Designing a minibinder against bacterioferritin

The surface of bacterioferritin covered by this binder consisted of neighboring helices and an adjoining loop. Leucine, valine and isoleucine side chains lay exposed there among histidines, serines and charged residues.

Target sequence: MKAKEGVLDILNNVLVSELTAVHQYLLHAALCKHWGYNRLHEHFSHLAQEEVSHSSGLIDHILYLGGAPEIDHLDEVAAGKKVSDLLEADLAFERDDADVLRDGIAHCTKVGDFTTRHRLEEMIVDTEEHIDWFETQLCTIKQVGLERYLAEQIHSEKP

Starting binder, 83 residues: SSKIRKNLIKQFKSVLADIKSFDDDNEKPVRKLKIALKLLKNGDDDDLEKLVEKIVNKAEKDGSKFVGEFKLLLKLVKILKSS

A model of the two together, with the target as the first chain:
């Protein structure tokens, strides 16, 4: 299959973002585990797994369109001293990723690439779910305070 | 090819950093990935693919949390060999 104009560049830009997310969420999972917040550790580990699936699917689609994955760099992963710093950095990251996805969807619509558009639409659904979760965590921290929020994060979710 | 190899070296280093961020005992996969990184740098791409396939198979068998990253590395190694 042959890519339409600008599509491979969009896909490679999204791929860089999704691969950066894998490393960022694994770092945040490790920090939360080290701090003893097992519920957060499990959630960040799950997010990292989702970003691996996104990255794998993007690579396959780039190859399908006759391109090659071009990972010239990864963005620097955010680190912090406390959970709220991690959540704020992750929310900002996801919002930026959503903007890239929206621009990509608009371009795919313009050039008539509906299979790429479909993949980006599946990804933006996941990205919006991530944004909602991060916003909810930060809102909860604002309402109950960081220490009370963290007390609920020590134990894994009940079956 | 040279650009793909340079980027893949960075990916291997990033995966090694991810594993080391956890306090768990990950000595065996770290040792194997360091060997794989040397093979990658030397251009020994057939041996590299074989080693990374073994790393993936072991990670699947063990239920490793890093299996997804190892599979991504294997996918990228196969692309490198095809370039």
């Amino acid at each position: 299959m042959k890519a339409k104009e600008g599509v491979l560049d969009i896909l490679n830009n999204v791929l860089v973002s999704e691969l950066t997310a894998v490393h960022q969420y694994l770092l945040h999972a490790a920090l939360c585990k080290h701090w003893g917040y097992n519920r957060l550790h499990e959630h960040f580990s799950h997010l990292a797994q989702e970003e691996v699936s996104h990255s794998s699917g993007l690579i396959d689609h780039i190859l399908y369109l006759g391109g090659a994955p071009e990972i010239d760099h990864l963005d620097e992963v955010a680190a912090g001293k406390k959970v709220s710093d991690l959540l704020e950095a992750d929310l900002a990251f996801e919002r930026d990723d959503a903007d890239v996805l929206r621009d990509g969807i608009a371009h795919c619509t313009k050039v008539g690439d509906f299979t790429t558009r479909h993949r980006l639409e599946e990804m933006i659904v996941d990205t919006e779910e991530h944004i909602d979760w991060f916003e909810t965590q930060l809102c909860t921290i604002k309402q109950v305070g960081l220490e009370r929020y963290l007390a609920e994060q020590i134990h894994s979710e009940k079956p | 090819s040279s650009k793909i190899r340079k980027n893949l070296i960075k990916q291997f280093k990033s995966v090694l950093a991810d594993i080391k961020s956890f306090d768990d005992d990950n000595e065996k996969p770290v040792r194997k990935l360091k060997i794989a990184l040397k093979l990658l740098k030397n251009g020994d791409d057939d041996d590299l693919e074989k080693l990374v396939e073994k790393i993936v198979n072991k990670a699947e068998k063990d239920g490793s949390k890093f299996v997804g990253e190892f599979k991504l590395l294997l996918k990228l190694v196969k692309i490198l060999k095809s370039s």

All structures and effects on binding described here were computed predictions, plausible but never measured.

At the start, the binder's helix 1 ran from the target's loop at I71 and D72 to its helical residues H23 and L26. The following binder loop reached target K33 and H41, while helix 4 lay against target V52, I59 and their neighbors. Each variant was made from the best design so far, called the baseline, and compared with it. Residues belong to the binder unless assigned to the target.

The predicted interaction between the target and the F22E variant was essentially unaffected. In the loop after helix 1, F22 had rested against target L26, A29, A30 and H41, whereas glutamate hydrogen-bonded to H41. The binder shifted, with D18 leaving target H23 and I4 meeting target I71 and D72, so gains and losses may have canceled.

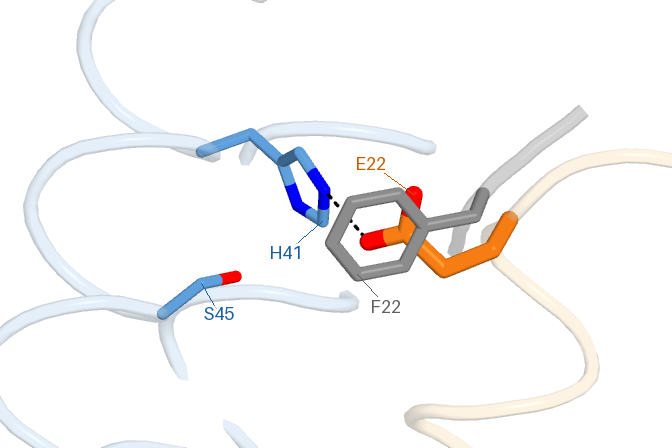
F22E near target H41 and S45, with the old binder laid onto the new pose, the old side chain gray, the new one orange and target residues blue. Only one of the repeated predictions is pictured each time, with dashes for its possible hydrogen bonds; the text goes by what most predictions agree on, which may be fewer bonds.

K10R seemed not to matter for predicted binding. The helix 1 lysine had only grazed target D72, while arginine hydrogen-bonded to the backbone of target I71. A bond at a protein surface competes with water, which may explain why it brought no benefit.

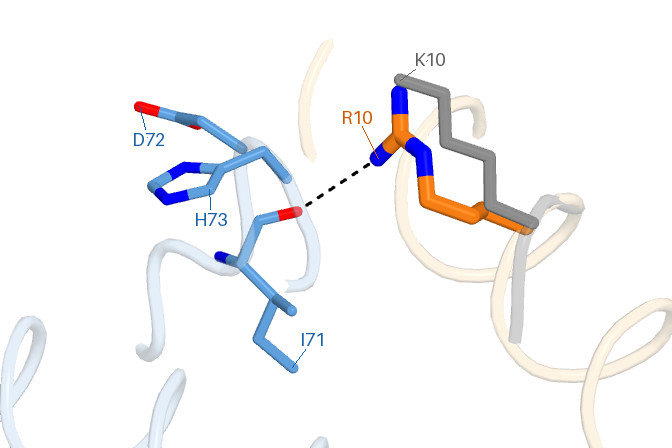
K10R with target I71, D72 and H73.

Carrying I4M, the binder formed a stronger predicted interaction than the baseline. I4, early in helix 1, had no stable target contact, and the longer methionine merely brushed target A68 and P69, while F22 lost touch with target L26. These contacts did not readily explain the gain. I4M became the baseline.

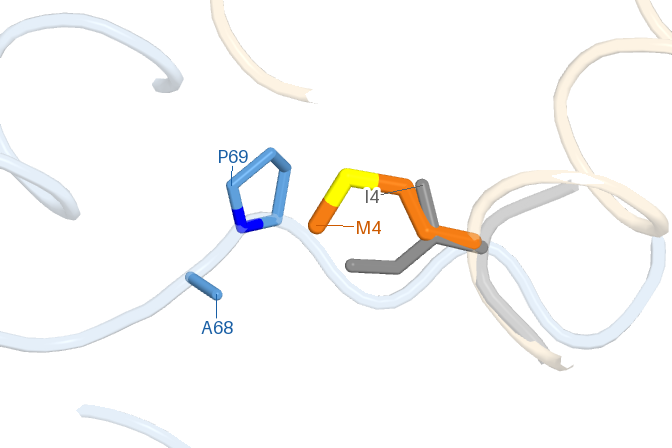
I4M with target A68 and P69.

The modelled interaction of the N7Y variant suffered badly. N7 in helix 1 had leaned on target I71 and hydrogen-bonded to its backbone. Tyrosine bonded instead to the backbone of target L19 and touched target L19, I71 and L74, while hydrogen bonds from K10 to target D72 and from D23 to target H34 disappeared. The ring was probably too bulky to preserve the fit along the target loop.

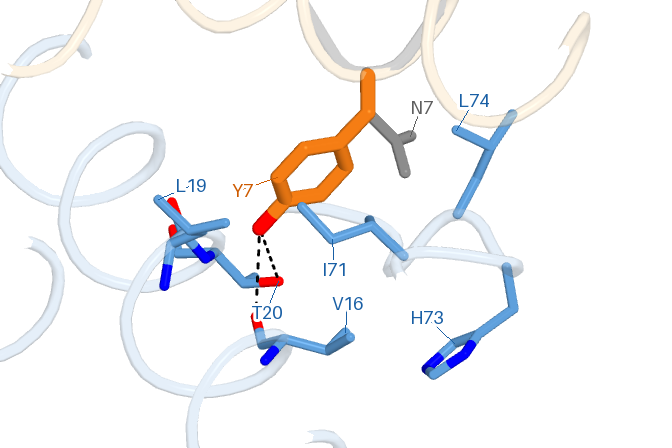
N7Y with target L19, I71 and L74, the old binder laid onto the new pose.

Q11I seemed to help predicted binding. The helix 1 glutamine had skirted target L19, H23, I71 and L74, and isoleucine settled against L74. The binder shifted, bringing M4 onto target I71 and D72 and breaking the salt bridge from K3 to target D72. A nonpolar side chain presumably suited this largely hydrophobic patch better than an amide. Q11I joined I4M in the baseline.

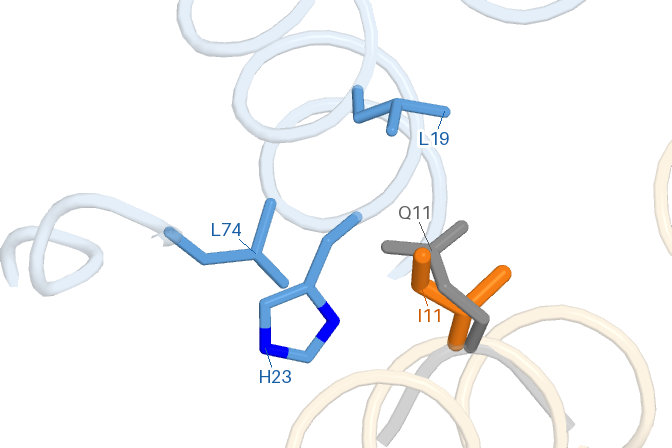
Q11I with target L19, H23 and L74, the old binder laid onto the new pose.

With M4R, the computed interaction roughly matched that of the baseline. Arginine kept methionine's contacts with target I71 and D72 and added a salt bridge to the latter. Such an exposed charge pair may barely repay the cost of shedding water. Methionine stayed.

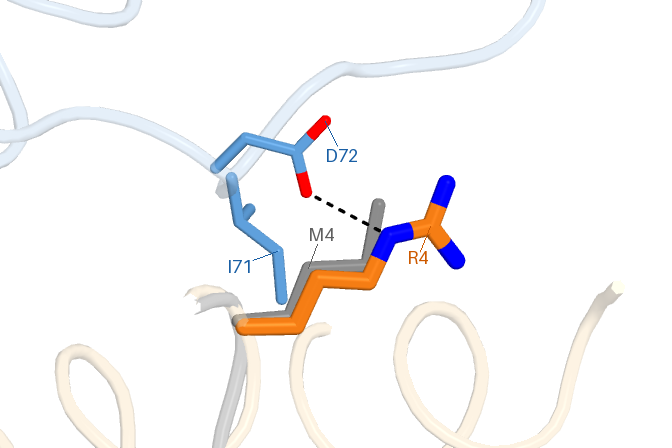
M4R with target I71 and D72.

The predicted interaction between the target and the N7T/D18Y variant benefited. N7 had been bonding to the backbone of target I71 and D72 and touching target L74. Threonine bonded to the backbone of target I71 and H73 and nestled against target I71 and L74. Farther along helix 1, D18 had touched only target L26, whereas tyrosine spread over target L26, A29 and S45. V15 also reached target L26. A compact hydroxyl-bearing residue plausibly suited the loop, and a ring the helix surface, but neither mutation was tested alone. Both entered the baseline.

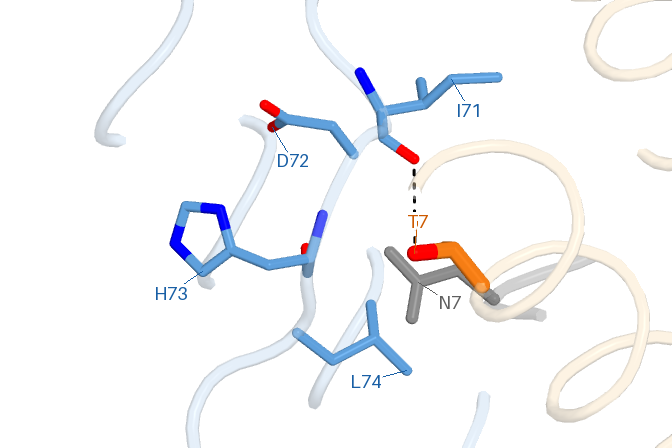
N7T, from N7T/D18Y, with target I71, D72, H73 and L74.

L80A appeared to make no difference to modelled binding. Leucine and alanine alike only grazed target I71 from the end of helix 4, suggesting a peripheral position. L8 lost its contact with the same target residue at no evident cost.

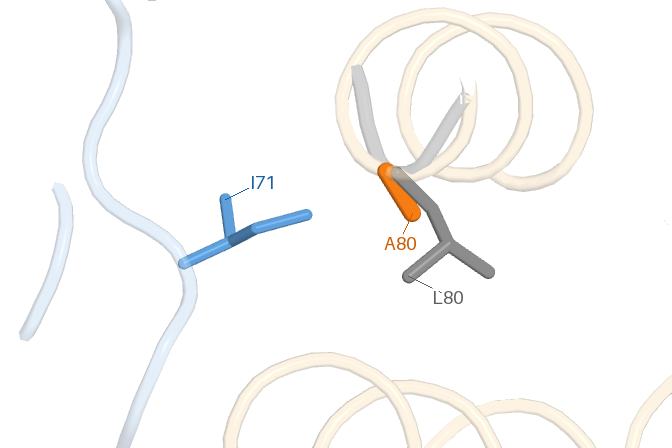
L80A with target I71.

Carrying F22Q/E69I, the binder was predicted to bind about as well as the baseline. Glutamine replaced the ring's contact with target H41 by a hydrogen bond, while S21 lost its own bond to that histidine, perhaps an even exchange. In helix 4, E69 had been only marginally in reach of target L26, Q49 and V52, and isoleucine remained marginal to L26 and V52.

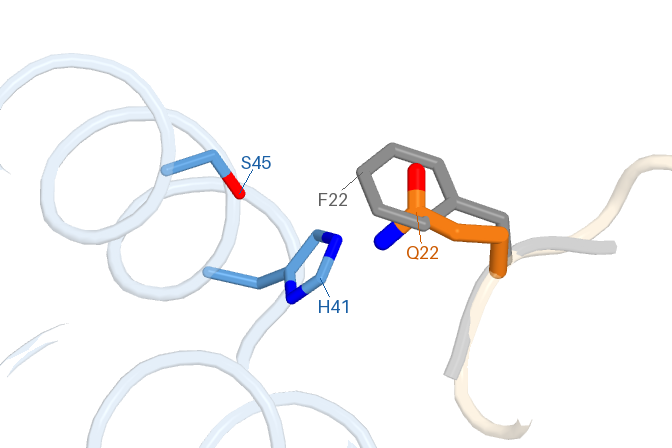
F22Q, from F22Q/E69I, with target H41 and S45.

The computed interaction of the V15R variant suffered greatly. Both side chains lay against target L26 from helix 1, but in the variant S14 lost that leucine, M4 lost target D72, and S21 lost its hydrogen bond to target H41. A long, charged side chain on a hydrophobic spot probably disturbed the seating of the helix.

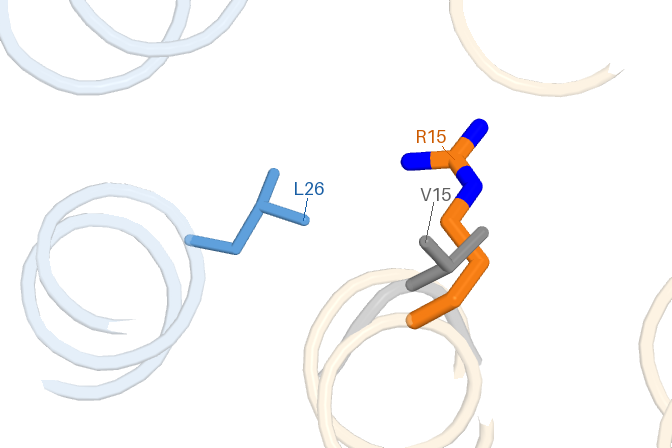
V15R with target L26.

Y18W/E69L seemed neutral for predicted binding. Tryptophan retained tyrosine's contacts with target L26 and S45, exchanged target A29 for Q49, and hydrogen-bonded to the serine. Leucine at 69, like glutamate, hardly reached the target. V15 lost target L26 and L72 lost target V22, possibly offsetting whatever the larger ring offered.

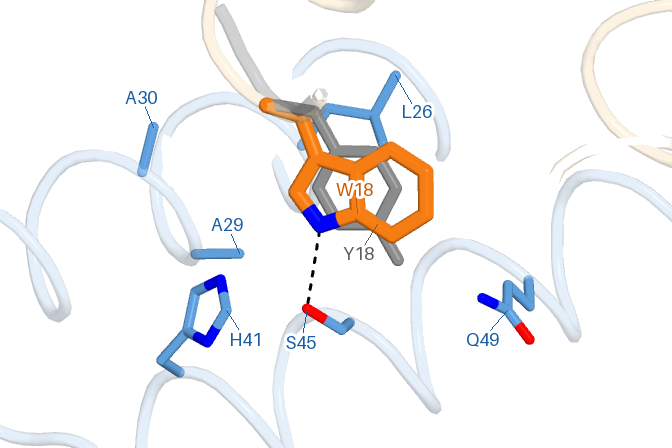
Y18W, from Y18W/E69L, with target L26, A29, S45 and Q49.

With L80K, the modelled interaction stayed level with the baseline. Lysine skimmed target I71 as leucine had, and L8 again lost that contact. Tolerance of both alanine and a charged residue suggested that position 80 contributed little to the interface.

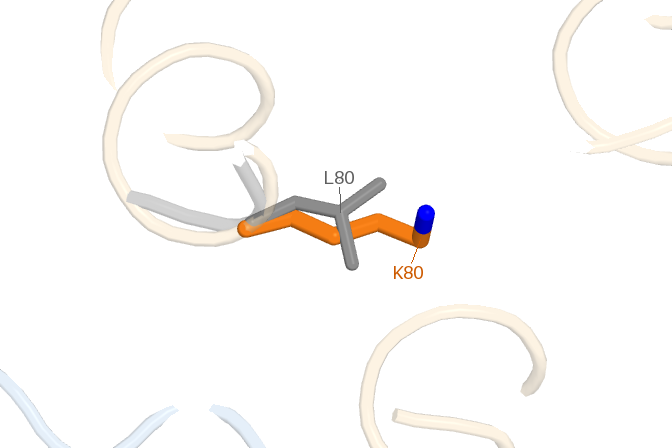
L80K, with no target residue near enough to be drawn.

The predicted interaction of the I11L variant was largely unaffected. In this baseline I11 rested on target L19, and leucine rested on target H23 instead. The site apparently accepted either shape of aliphatic side chain, and isoleucine was retained.

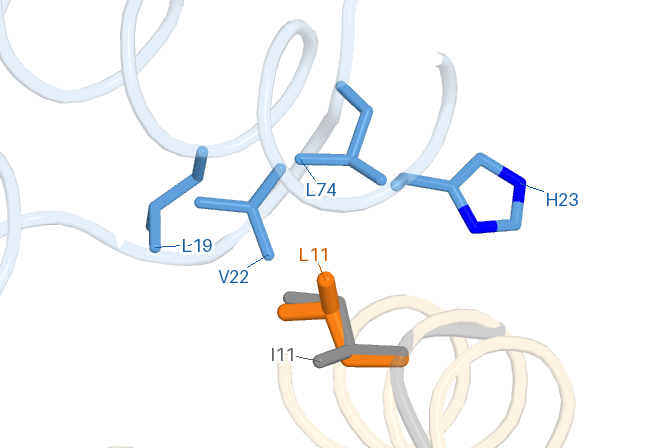
I11L with target L19, V22, H23 and L74.

L76V did not seem to matter for computed binding. L76 in helix 4 had spanned target L19 and I71, while the shorter valine reached only I71. T7 gained contact with target H73 as M4 lost target D72. Reaching the target leucine from here appeared dispensable.

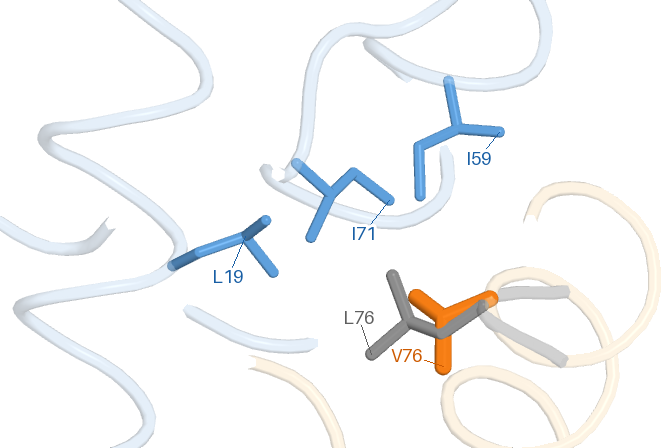
L76V with target L19, I59 and I71.

Carrying I79A, the binder had a predicted interaction comparable to the baseline's. I79 in helix 4 had covered target I59, P69 and I71, and alanine kept only P69. L76 moved from target I71 to I59, perhaps compensating in part, although M4 and L8 also lost contacts with the target loop.

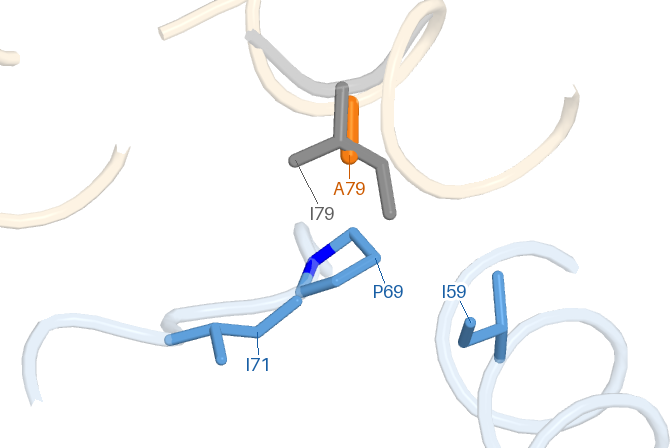
I79A with target I59, P69 and I71.

The modelled interaction between the target and the L76M variant was about unchanged. Methionine touched target L19 and I71 just as leucine had, though L8 slipped off the latter. Together with valine, this suggested that position 76 accommodated several hydrophobic shapes.

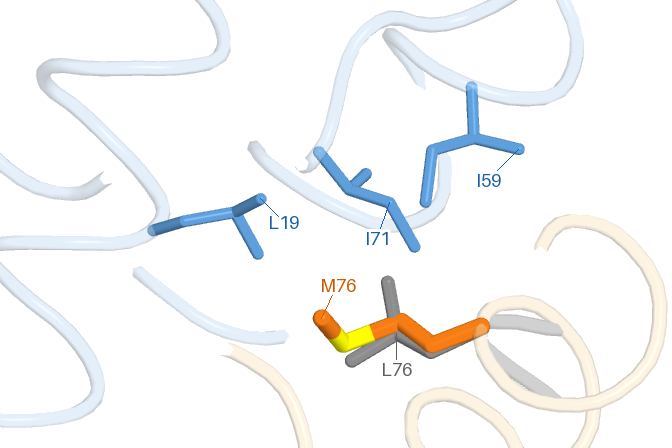
L76M with target L19, I59 and I71.

F22Q on its own seemed to leave predicted binding where it was. As in the paired variant, glutamine hydrogen-bonded to target H41 where phenylalanine had leaned on it, S21 gave up its bond, and Y18 gained contact with the histidine. Neighboring residues could apparently trade roles at this edge.

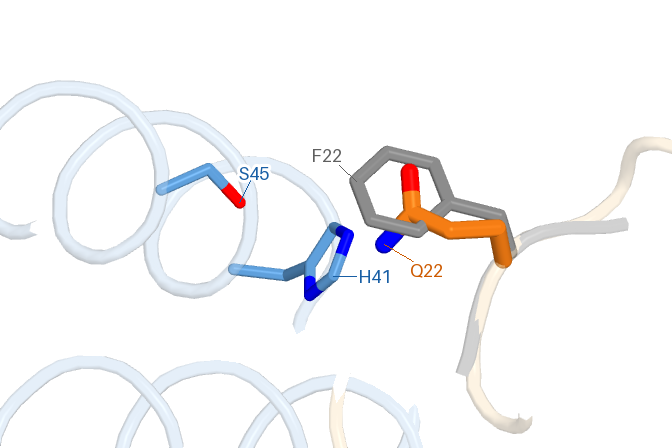
F22Q with target H41 and S45.

With L72R, the predicted interaction was far weaker than that of the baseline. L72 in helix 4 had sat among target L19, V22, V52 and S55. The variant could not be placed reliably on the target, so its contacts were unknown. Most likely, this mainly nonpolar hollow could not accommodate a large charged group.

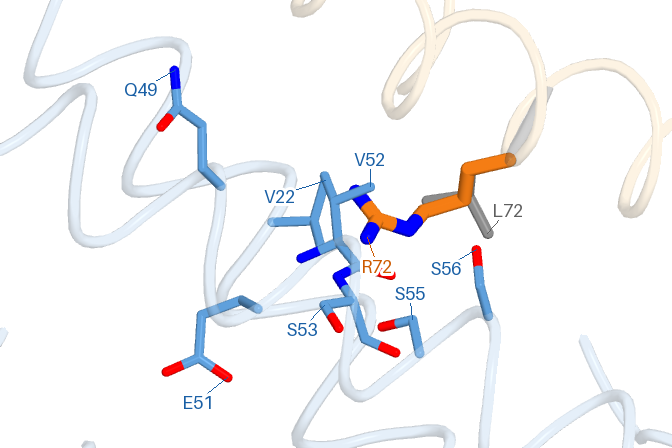
L72R with target V22, V52, S55 and S56, the variant laid onto the earlier design's pose.

The best design overall was I4M/N7T/Q11I/D18Y, with a confidently modelled interface and far better predicted binding than the starting binder.

Final sequence: SSKMRKTLIKIFKSVLAYIKSFDDDNEKPVRKLKIALKLLKNGDDDDLEKLVEKIVNKAEKDGSKFVGEFKLLLKLVKILKSS

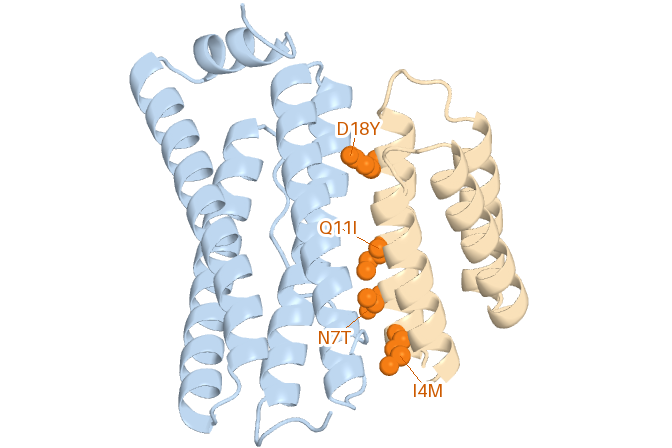
The final complex, with the target pale blue, the binder pale orange and side chains that differ from the start as orange spheres.

Taken together, the predictions favored a helix 1 fitted closely to the target's nonpolar residues. That meant methionine at 4, or the similarly long arginine, beside target I71 and D72, and isoleucine or leucine at 11 near target L19 and H23. They also favored, as a pair, a small hydrogen-bonding residue at 7 against the target loop's backbone and an aromatic residue at 18 over target L26. Valine at 15 and, on helix 4, leucine at 72 appeared to be hydrophobic contacts worth preserving.

Position 76 accepted each hydrophobic side chain tried, and 22, 69, 79 and 80 tolerated the substitutions made there. Extra polar bonds from 4, 10 or 22 brought no predicted gain. What the predictions argued against was a bulky ring at 7, and arginine at 15 or 72, where the binder met the target's leucines and valines.